Biochemist: The target is a DUF4115 domain-containing protein from Burkholderiaceae, possibly just one domain: RAGVSAAAPAQPASVAVAAGQSMVELKVKQDSWFSVRDKSGKELFSGLVRGGEAKQVAGDGPFKVTIGNKAGLDTVAFDGKPVDPAKYSAARGNVARFTLP

The starting antibody Fv is: VH: EVQLVESGAEVKKPGSSVKVSCKASGGTSGLRYDTWVRQAPGQGLEWVGGFLLNVELANYAQKFQGRVTITADESTSTAYMELTSLTSEDTAVYYCARYVSNSNTREYPWGQGTLVTVSS VL: DIQLTQSPSSLSASVGDRVTITCQASQDISKYLNWYQQKPGKAPNLLIYDASKLQTGVPSRFRGSGSGTDFTFTISSLQPEDIATYYCQQDNGKTSTFGQGTRLEIK

Predicted starting complex, target first:
Amino acid sequence: RAGVSAAAPAQPASVAVAAGQSMVELKVKQDSWFSVRDKSGKELFSGLVRGGEAKQVAGDGPFKVTIGNKAGLDTVAFDGKPVDPAKYSAARGNVARFTLP
Amino acid sequence: EVQLVESGAEVKKPGSSVKVSCKASGGTSGLRYDTWVRQAPGQGLEWVGGFLLNVELANYAQKFQGRVTITADESTSTAYMELTSLTSEDTAVYYCARYVSNSNTREYPWGQGTLVTVSS
Amino acid sequence: DIQLTQSPSSLSASVGDRVTITCQASQDISKYLNWYQQKPGKAPNLLIYDASKLQTGVPSRFRGSGSGTDFTFTISSLQPEDIATYYCQQDNGKTSTFGQGTRLEIK
């Protein structure tokens, strides 16, 4: 989210993470499909993430993650740490499917 | 510029099926989401369903669940919608649309519409 | 399922008038609402996407605003060529819903 008019430094609390849970964040340069399922297979989120925006999803790991339109991907983070690109860069075509952690 | 061309008008009997095709003049390298919308004579627009090619995910409006199948053929840049167990209430113009996005604009070209008439 | 309710269902206005159409969603849809114009015998034409973004080639007299559940579409100065039916559409890239439409006529 660009340019929050509030003068204060960025606050990190856009998605609450409960004790024992983890968080995945997707930032994209182009509109991309983002889907996250928890360890039980429950869909925590699915939908478009608009280019220039980010989406955070919290829940019980491990996560199954799908990124449709991988070419539009900027970054993926797990619990605040950048995910090693090897997790998704070797996937064929323009779709990445992987688990986190 | 992507242009969508749909198959020709169809006249069908109740209880039969129809399959409408929608071919694009060009391809896309990013996200591709093929949608189908119908409009009965004198009525509003009604979403039938869509197919997200990237992950091969189909979603249908609840009223069509079980009667509609939306598929795509990537090699021919063609989308299909098949509707079964037709009744006179399915008489409508069926439009295809294809979501095309880029960093600056969103494009959503529509086909010309396919009239499907269901009559005895 | 998400439901969209447009108001009014029809209206008459004079050339030069400001026209306002509203769309209310049954649940929070963020900014993912589009506005379409449809003329008789033609496919719908996208005017506004993501609540407020003007589609390429669309005149600046068309505007959209809102987020969450309440959305507004405005024509700042009605022109004769704006006679059409207008639809709001929720589109999250997964499922979609249309409002029932608003028929706009010139007095």
């Amino acid at each position: 989210r660009a340019g929050v008019s509030a003068a204060a430094p960025a606050q990190p609390a856009s998605v609450a993470v409960a004790a024992g849970q983890s968080m995945v964040e997707l930032k994209v340069k182009q509109d991309s499909w983002f889907s996250v399922r928890d360890k039980s297979g429950k869909e925590l989120f699915s939908g478009l993430v608009r280019g220039g925006e980010a989406k955070q999803v919290a829940g019980d790991g491990p996560f199954k993650v799908t990124i449709g339109n991988k070419a539009g991907l900027d970054t993926v983070a797990f619990d605040g740490k950048p995910v090693d690109p090897a997790k998704y860069s070797a996937a064929r075509g323009n779709v990445a499917r992987f688990t986190l952690p | 510029e992507v242009q969508l061309v749909e198959s020709g008008a169809e006249v069908k009997k109740p209880g039969s099926s129809v399959k409408v095709s929608c071919k694009a003049s060009g391809g896309t390298s990013g996200l591709r989401y093929d949608t189908w919308v119908r409009q009965a004579p004198g009525q509003g627009l009604e979403w039938v369903g869509g197919f997200l090619l990237n992950v091969e995910l189909a979603n249908y409006a609840q009223k069509f669940q079980g009667r509609v199948t939306i598929t795509a053929d990537e090699s021919t840049s063609t989308a299909y919608m098949e509707l079964t167990s037709l009744t006179s209430e399915d008489t409508a113009v069926y439009y295809c649309a294809r979501y095309v996005s880029n960093s600056n604009t969103r494009e959503y070209p529509w086909g010309q519409g396919t009239l499907v008439t269901v009559s005895s | 399922d998400i439901q969209l309710t447009q108001s009014p269902s029809s209206l008459s206005a004079s050339v030069g008038d400001r026209v306002t159409i509203t769309c209310q969603a049954s649940q929070d849809i963020s900014k993912y609402l589009n506005w379409y114009q449809q003329k008789p015998g033609k496919a719908p034409n996208l005017l506004i996407y993501d609540a407020s973004k003007l589609q390429t080639g669309v005149p600046s007299r068309f505007r959209g605003s809102g987020s969450g559940t309440d959305f507004t579409f405005t024509i700042s100065s009605l022109q004769p060529e704006d006679i059409a039916t207008y639809y709001c559409q929720q589109d999250n890239g997964k499922t979609s819903t249309f409002g029932q439409g608003t028929r706009l006529e010139i007095k």

How does it sit?

Structural biologist: The structures are computed, so every binding effect is a prediction rather than a measurement. H: and L: mark the heavy and light chains, each numbered sequentially; target residues have no prefix. H:L52, H:V55 and H:L57 gather around W33, while H:L31 lies against L48 and N69. D31 touches H:S101, hydrogen-bonds with H:Y99 and forms a salt bridge with H:R106. Further salt bridges join L:K31 to E53, L:D50 to R50 and L:K94 to E43. Each round builds on the best design so far, the reference.

Biochemist: What impact does L:N92E have on binding strength?

Structural biologist: Predicted strength decreases. The asparagine grazes L48, whereas the glutamate only brushes A6, A7 and A8. The pose shifts, and losing the packing of L:Y32 against R50 and L:K94 against W33 may outweigh gains elsewhere.

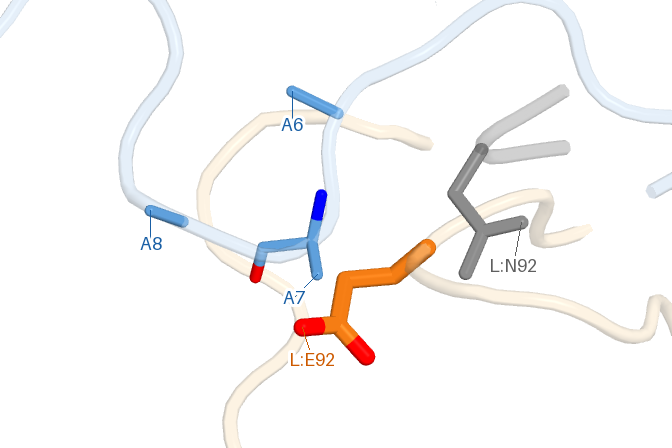
L:N92E near A6, A7 and A8, with the old binder overlaid on the new pose (old side chain gray, new orange, target residues blue). Only one of the repeated predictions is pictured each time, with dashes for its possible hydrogen bonds; the discussion ignores those that don't recur across predictions.

Biochemist: With H:Y99F and H:S103A, is binding tightened or loosened?

Structural biologist: Tightened, the prediction suggests, and this becomes the reference. Without the hydroxyl, H:F99 simply rests against D31, while H:S101 gains a hydrogen bond to it. H:103 trades a glancing contact with K29 for another with Q30. Neither substitution can be credited alone.

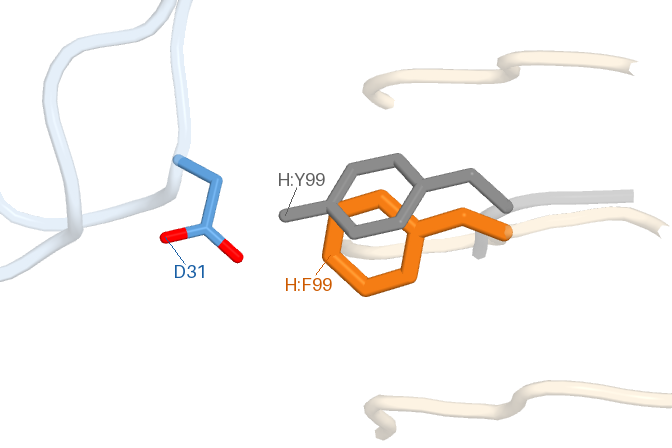
H:Y99F beside D31, with the old binder overlaid on the new pose.

Biochemist: Do H:L52T, H:S101R and L:Y32K make the binder stickier?

Structural biologist: No, it is predicted to be far less sticky. The original residues engage W33, D31 and the R50/E53 patch, respectively. The variant has no reliable pose, so its contacts cannot explain the result.

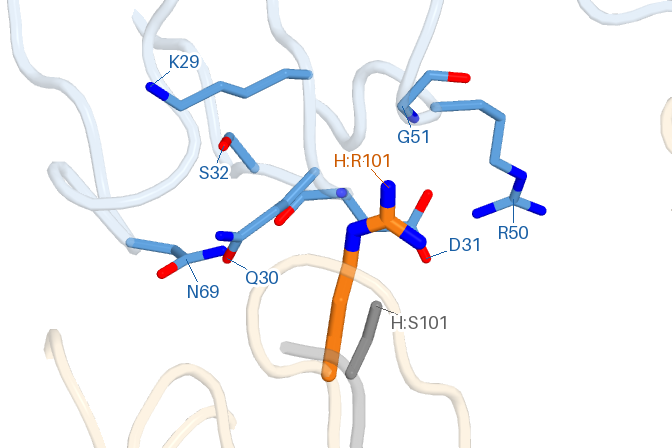
H:S101R near Q30, D31 and R50, with the variant overlaid on the earlier pose.

Biochemist: Suppose H:T105G is introduced. What happens?

Structural biologist: Binding is expected to improve, and the substitution is kept. Neither residue holds a steady contact with the target, so the contacts offer no explanation. Glycine might let CDR-H3 bend more comfortably.

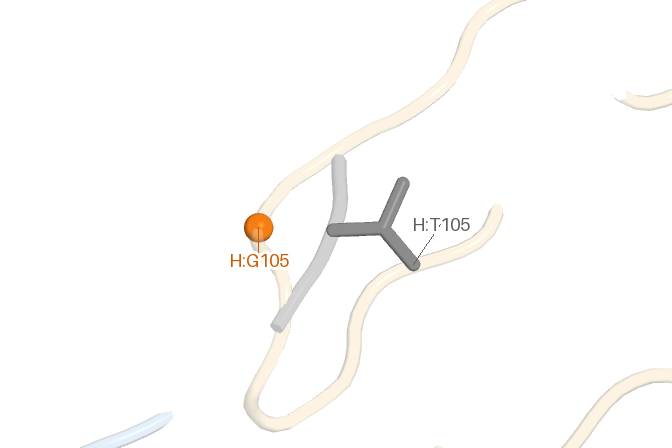
H:T105G, with no target residue close enough to draw.

Biochemist: After H:S101D, does binding go down or up?

Structural biologist: Predicted binding goes down. Serine hydrogen-bonds to D31. Aspartate reaches Q30 and bonds to the D31 backbone, but brings negative charges together, which probably costs more than it gains.

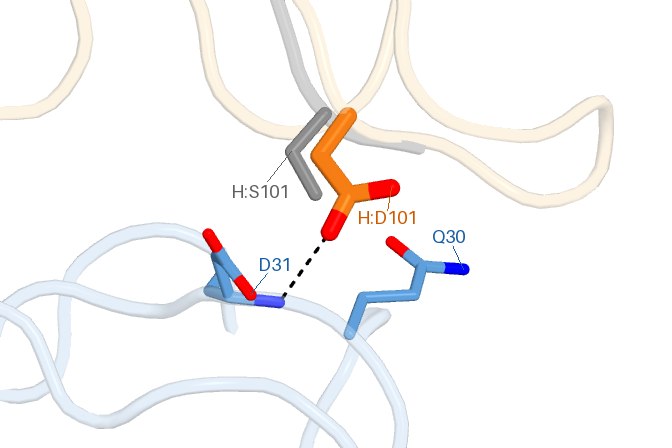
H:S101D beside Q30 and D31.

Biochemist: In your view, do H:L52F, L:Y32V and L:G93L make it stick better?

Structural biologist: No, modelled binding is worse. H:F52 still meets W33, and L:L93 presses against L48, which glycine only skims. But L:V32 gives up tyrosine's contacts with R50 and E53, the pose shifts, and H:L57 leaves W33. The blame cannot be apportioned.

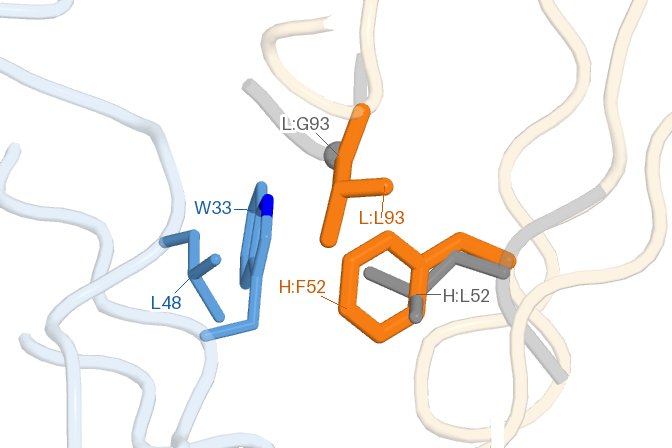
L:G93L and H:L52F with W33 and L48.

Biochemist: How does H:G30N affect binding strength?

Structural biologist: Predicted strength is about the same, so the reference stays. Glycine grazes N69 and N94; asparagine adds a hydrogen bond to Q30 and a backbone bond to N94. These and other gains may be offset as H:L31 leaves N69 and H:F99 leaves D31.

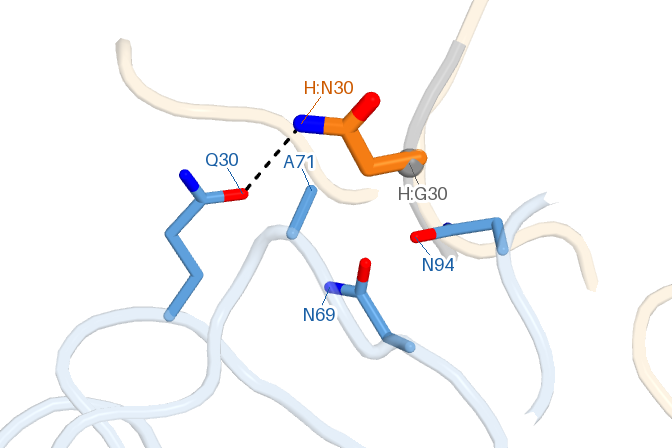
H:G30N among Q30, N69, A71 and N94.

Biochemist: Do H:L31F, H:F99L and H:S101P tighten or loosen binding?

Structural biologist: They loosen it greatly in the prediction. H:F31 exchanges D31 for S32 and W33, but H:L99 only skims D31 and L48, where phenylalanine sits snugly. Proline touches D31 without serine's hydrogen bond. A poorer hold on D31 is a plausible cause.

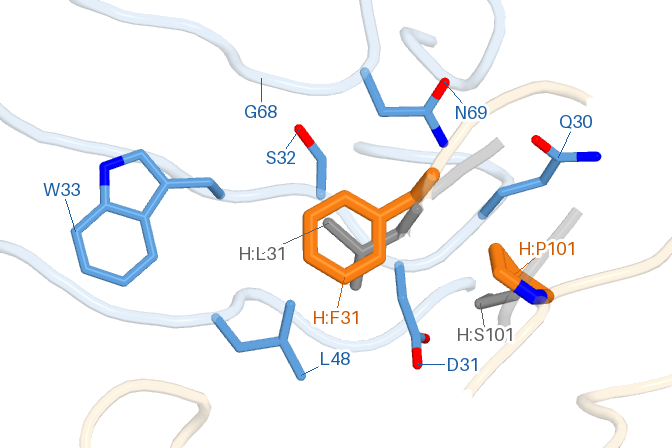
H:L31F and H:S101P near D31, S32, W33, L48 and N69.

Biochemist: Is it stickier with H:F99Y and H:A103L?

Structural biologist: No, it is computed to be less sticky. Tyrosine regains its hydrogen bond to D31, while H:S101 switches to the D31 backbone. H:103 grazes Q30 either way. Together with the second round, this suggests the hydroxyls compete for D31, though H:103 changes both times.

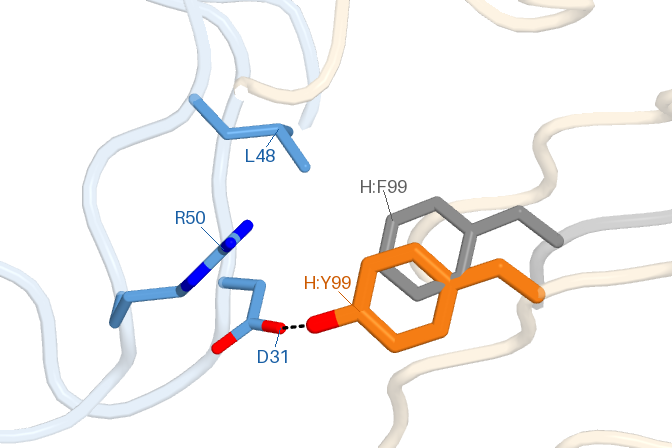
H:F99Y with D31, L48 and R50.

Biochemist: What would happen with H:G30T and H:L57V?

Structural biologist: Binding is expected to weaken. H:T30 gains a backbone hydrogen bond to N94, but the shorter H:V57 no longer reaches W33, and H:L31 leaves L48. The lost hydrophobic contact may be responsible.

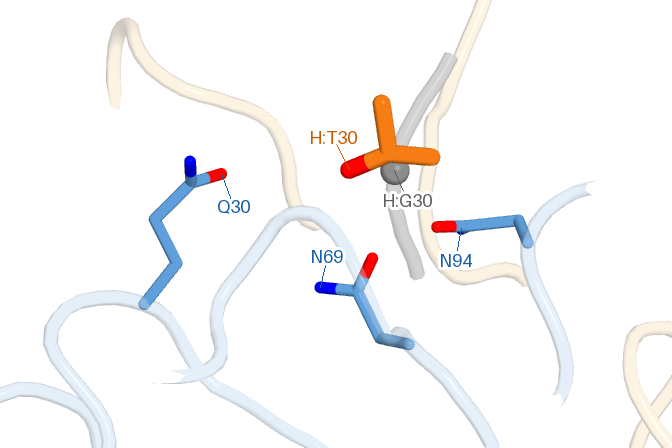
H:G30T near Q30, N69 and N94.

Biochemist: Does binding go down or up after H:G30F?

Structural biologist: It goes down sharply in the prediction. The ring lies against Q30, but H:L31 loses N69, H:F99 loses D31, and L:D91 loses its backbone hydrogen bond to R50. Replacing glycine with such bulk seems to unsettle the wider interface.

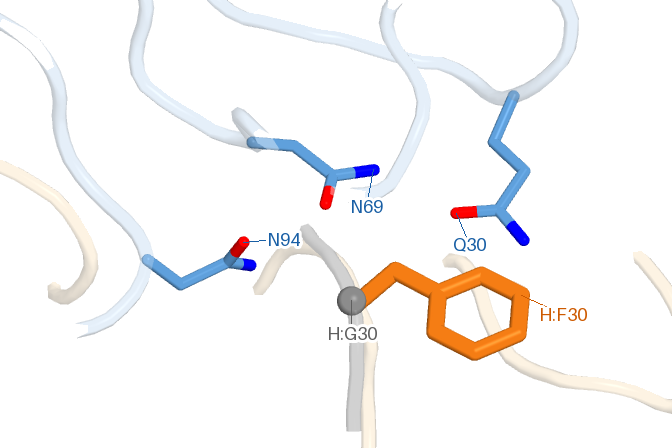
H:G30F near Q30, N69 and N94.

Biochemist: Would you say H:G30Y with L:G93E improves binding?

Structural biologist: No, predicted binding is much worse. Where the glycines make only faint contacts, tyrosine meets Q30 and glutamate meets F45. The pose shifts, taking H:L31 off L48 and N69, and H:V55 off W33. An aromatic at H:30 again looks costly, though glutamate may contribute.

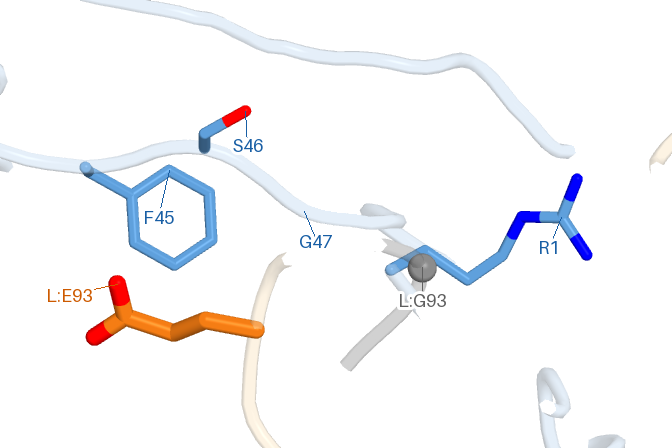
L:G93E near R1, F45, S46 and G47, with the old binder overlaid on the new pose.

Biochemist: What is the impact of H:N54Y?

Structural biologist: Computed binding strength decreases. Asparagine lightly touches G68, N69, N94 and V95, while tyrosine settles against N94 and V95. That added contact does not explain the decline.

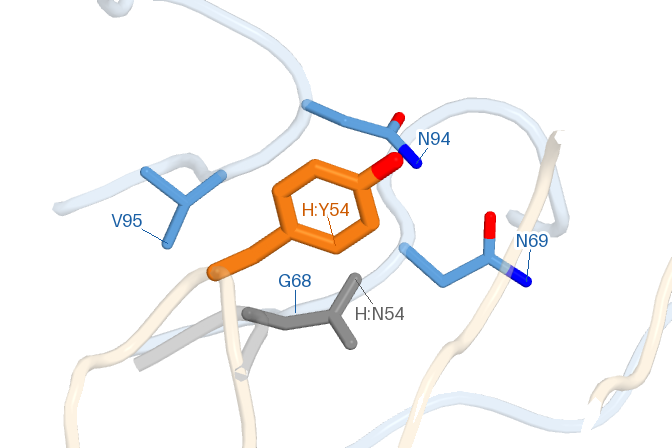
H:N54Y among G68, N69, N94 and V95.

Biochemist: With H:S101R alone, is binding tighter or looser?

Structural biologist: Far looser, as modelled. Despite its complementary charge, arginine only brushes Q30 and D31. Serine's hydrogen bond disappears, and H:L31 also loses D31. Arginine is probably too long to pair with an aspartate this close.

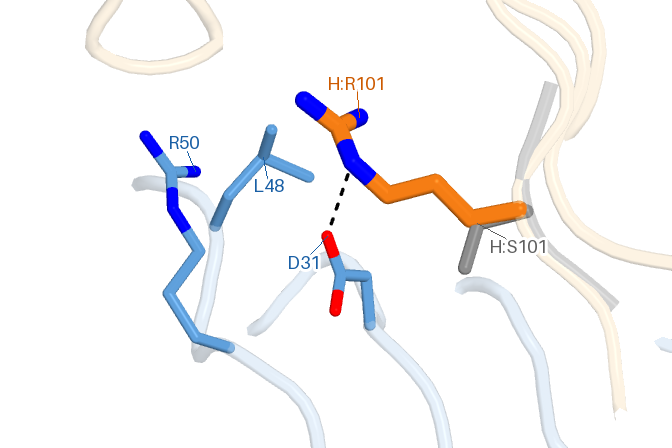
H:S101R with D31, L48 and R50.

Biochemist: Do H:Y33A, L:Y32F and L:G93L make it stickier?

Structural biologist: Yes, it is predicted to be stickier, and this becomes the reference. L:F32 exchanges tyrosine's R50 and E53 contacts for L48, where L:L93 joins it as H:L31 moves to S32. H:N54 bonds to the G68 backbone. H:33 has no steady contact before or after. Hydrophobic cover for L48 plausibly helps, but no substitution is isolated, and L:G93L also appears in the weaker sixth-round design.

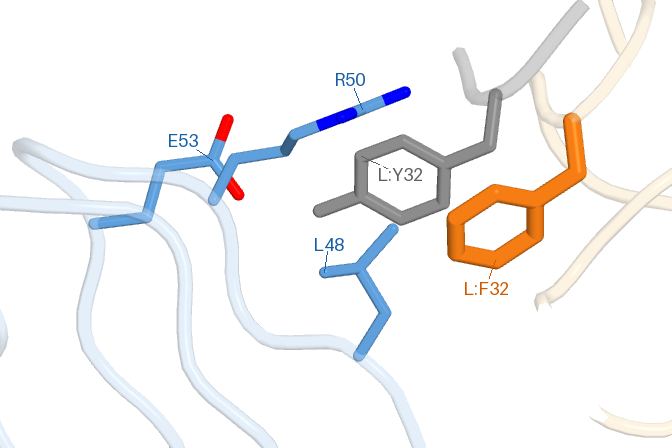
L:Y32F with L48, R50 and E53.

Biochemist: Suppose H:S29G, H:N104Y and L:I29V are introduced. What follows?

Structural biologist: Little change is expected, and the reference stays. None of these positions steadily touches the target, before or after. H:V55 loses V95 with no evident net cost.

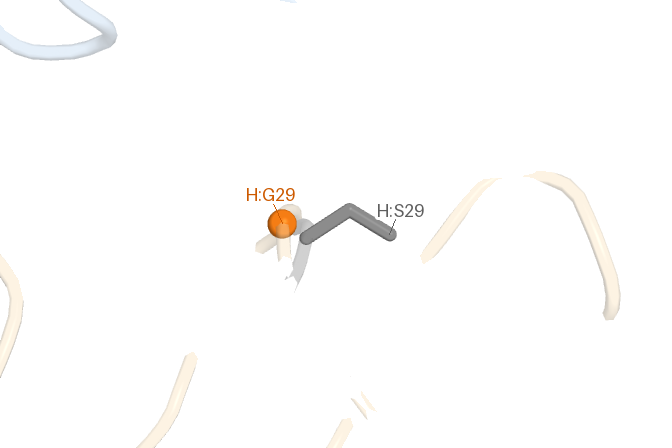
H:S29G, with no target residue close enough to draw.

Biochemist: After H:S101H, does binding fall or rise?

Structural biologist: Predicted binding falls. Histidine keeps a hydrogen bond to D31, adds a bond to its backbone and reaches Q30, so the contacts do not account for the loss. The ring may fit less comfortably than serine.

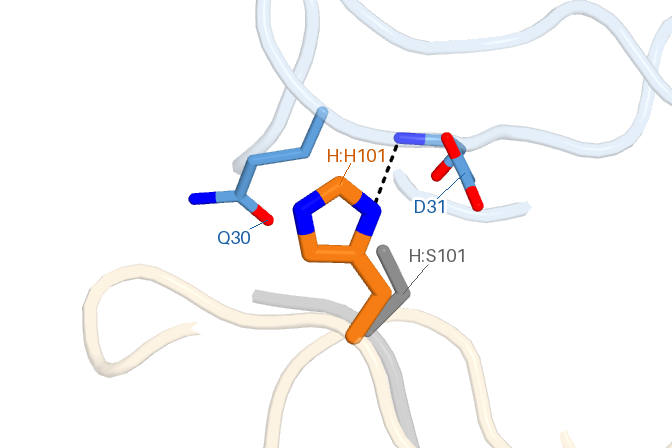
H:S101H beside Q30 and D31, with the old binder overlaid on the new pose.

Biochemist: Which design is best overall?

Structural biologist: The one carrying H:Y33A, H:Y99F, H:S103A, H:T105G, L:Y32F and L:G93L. Its interface is confidently modelled, and it is predicted to bind far better than the start: VH: EVQLVESGAEVKKPGSSVKVSCKASGGTSGLRADTWVRQAPGQGLEWVGGFLLNVELANYAQKFQGRVTITADESTSTAYMELTSLTSEDTAVYYCARFVSNANGREYPWGQGTLVTVSS VL: DIQLTQSPSSLSASVGDRVTITCQASQDISKFLNWYQQKPGKAPNLLIYDASKLQTGVPSRFRGSGSGTDFTFTISSLQPEDIATYYCQQDNLKTSTFGQGTRLEIK

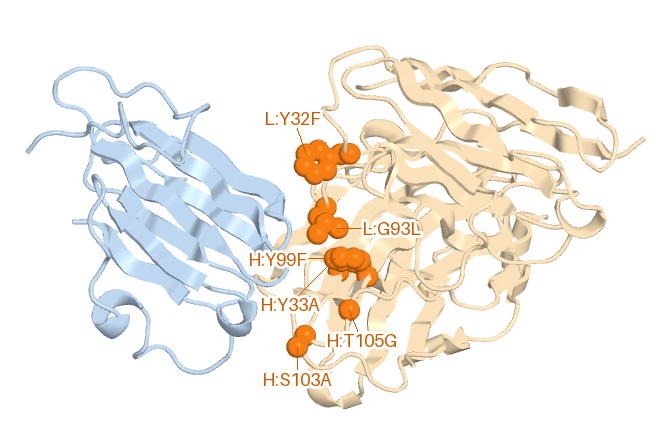
The final complex, with the target pale blue, the binder pale orange and side chains that differ from the start as orange spheres.

Biochemist: So what does this target want from a binder?

Structural biologist: At D31, the predictions favor a small hydrogen-bond donor, H:S101, alongside the salt bridge from H:R106. The better designs also have phenylalanine at H:99, alanine at H:103 and glycine at H:105.

They favor hydrophobic cover for W33 from H:L52, H:V55 and H:L57, and for L48 from L:F32 and L:L93, a pairing seen only with H:Y33A. Around these patches, H:L31 lies against D31, S32 and N69, H:N54 bonds to the G68 backbone, L:D50 pairs with R50, and L:K94 touches W33 and bonds to S46.

They disfavor charged or bulky residues at H:101, aromatics at H:30, tyrosine at H:54 and glutamate at L:92. Shortening the side chains around W33 also looks risky, though it appears only in combinations. An extra contact or an opposite charge is no assurance of better predicted binding; the side chain also has to suit the space it occupies.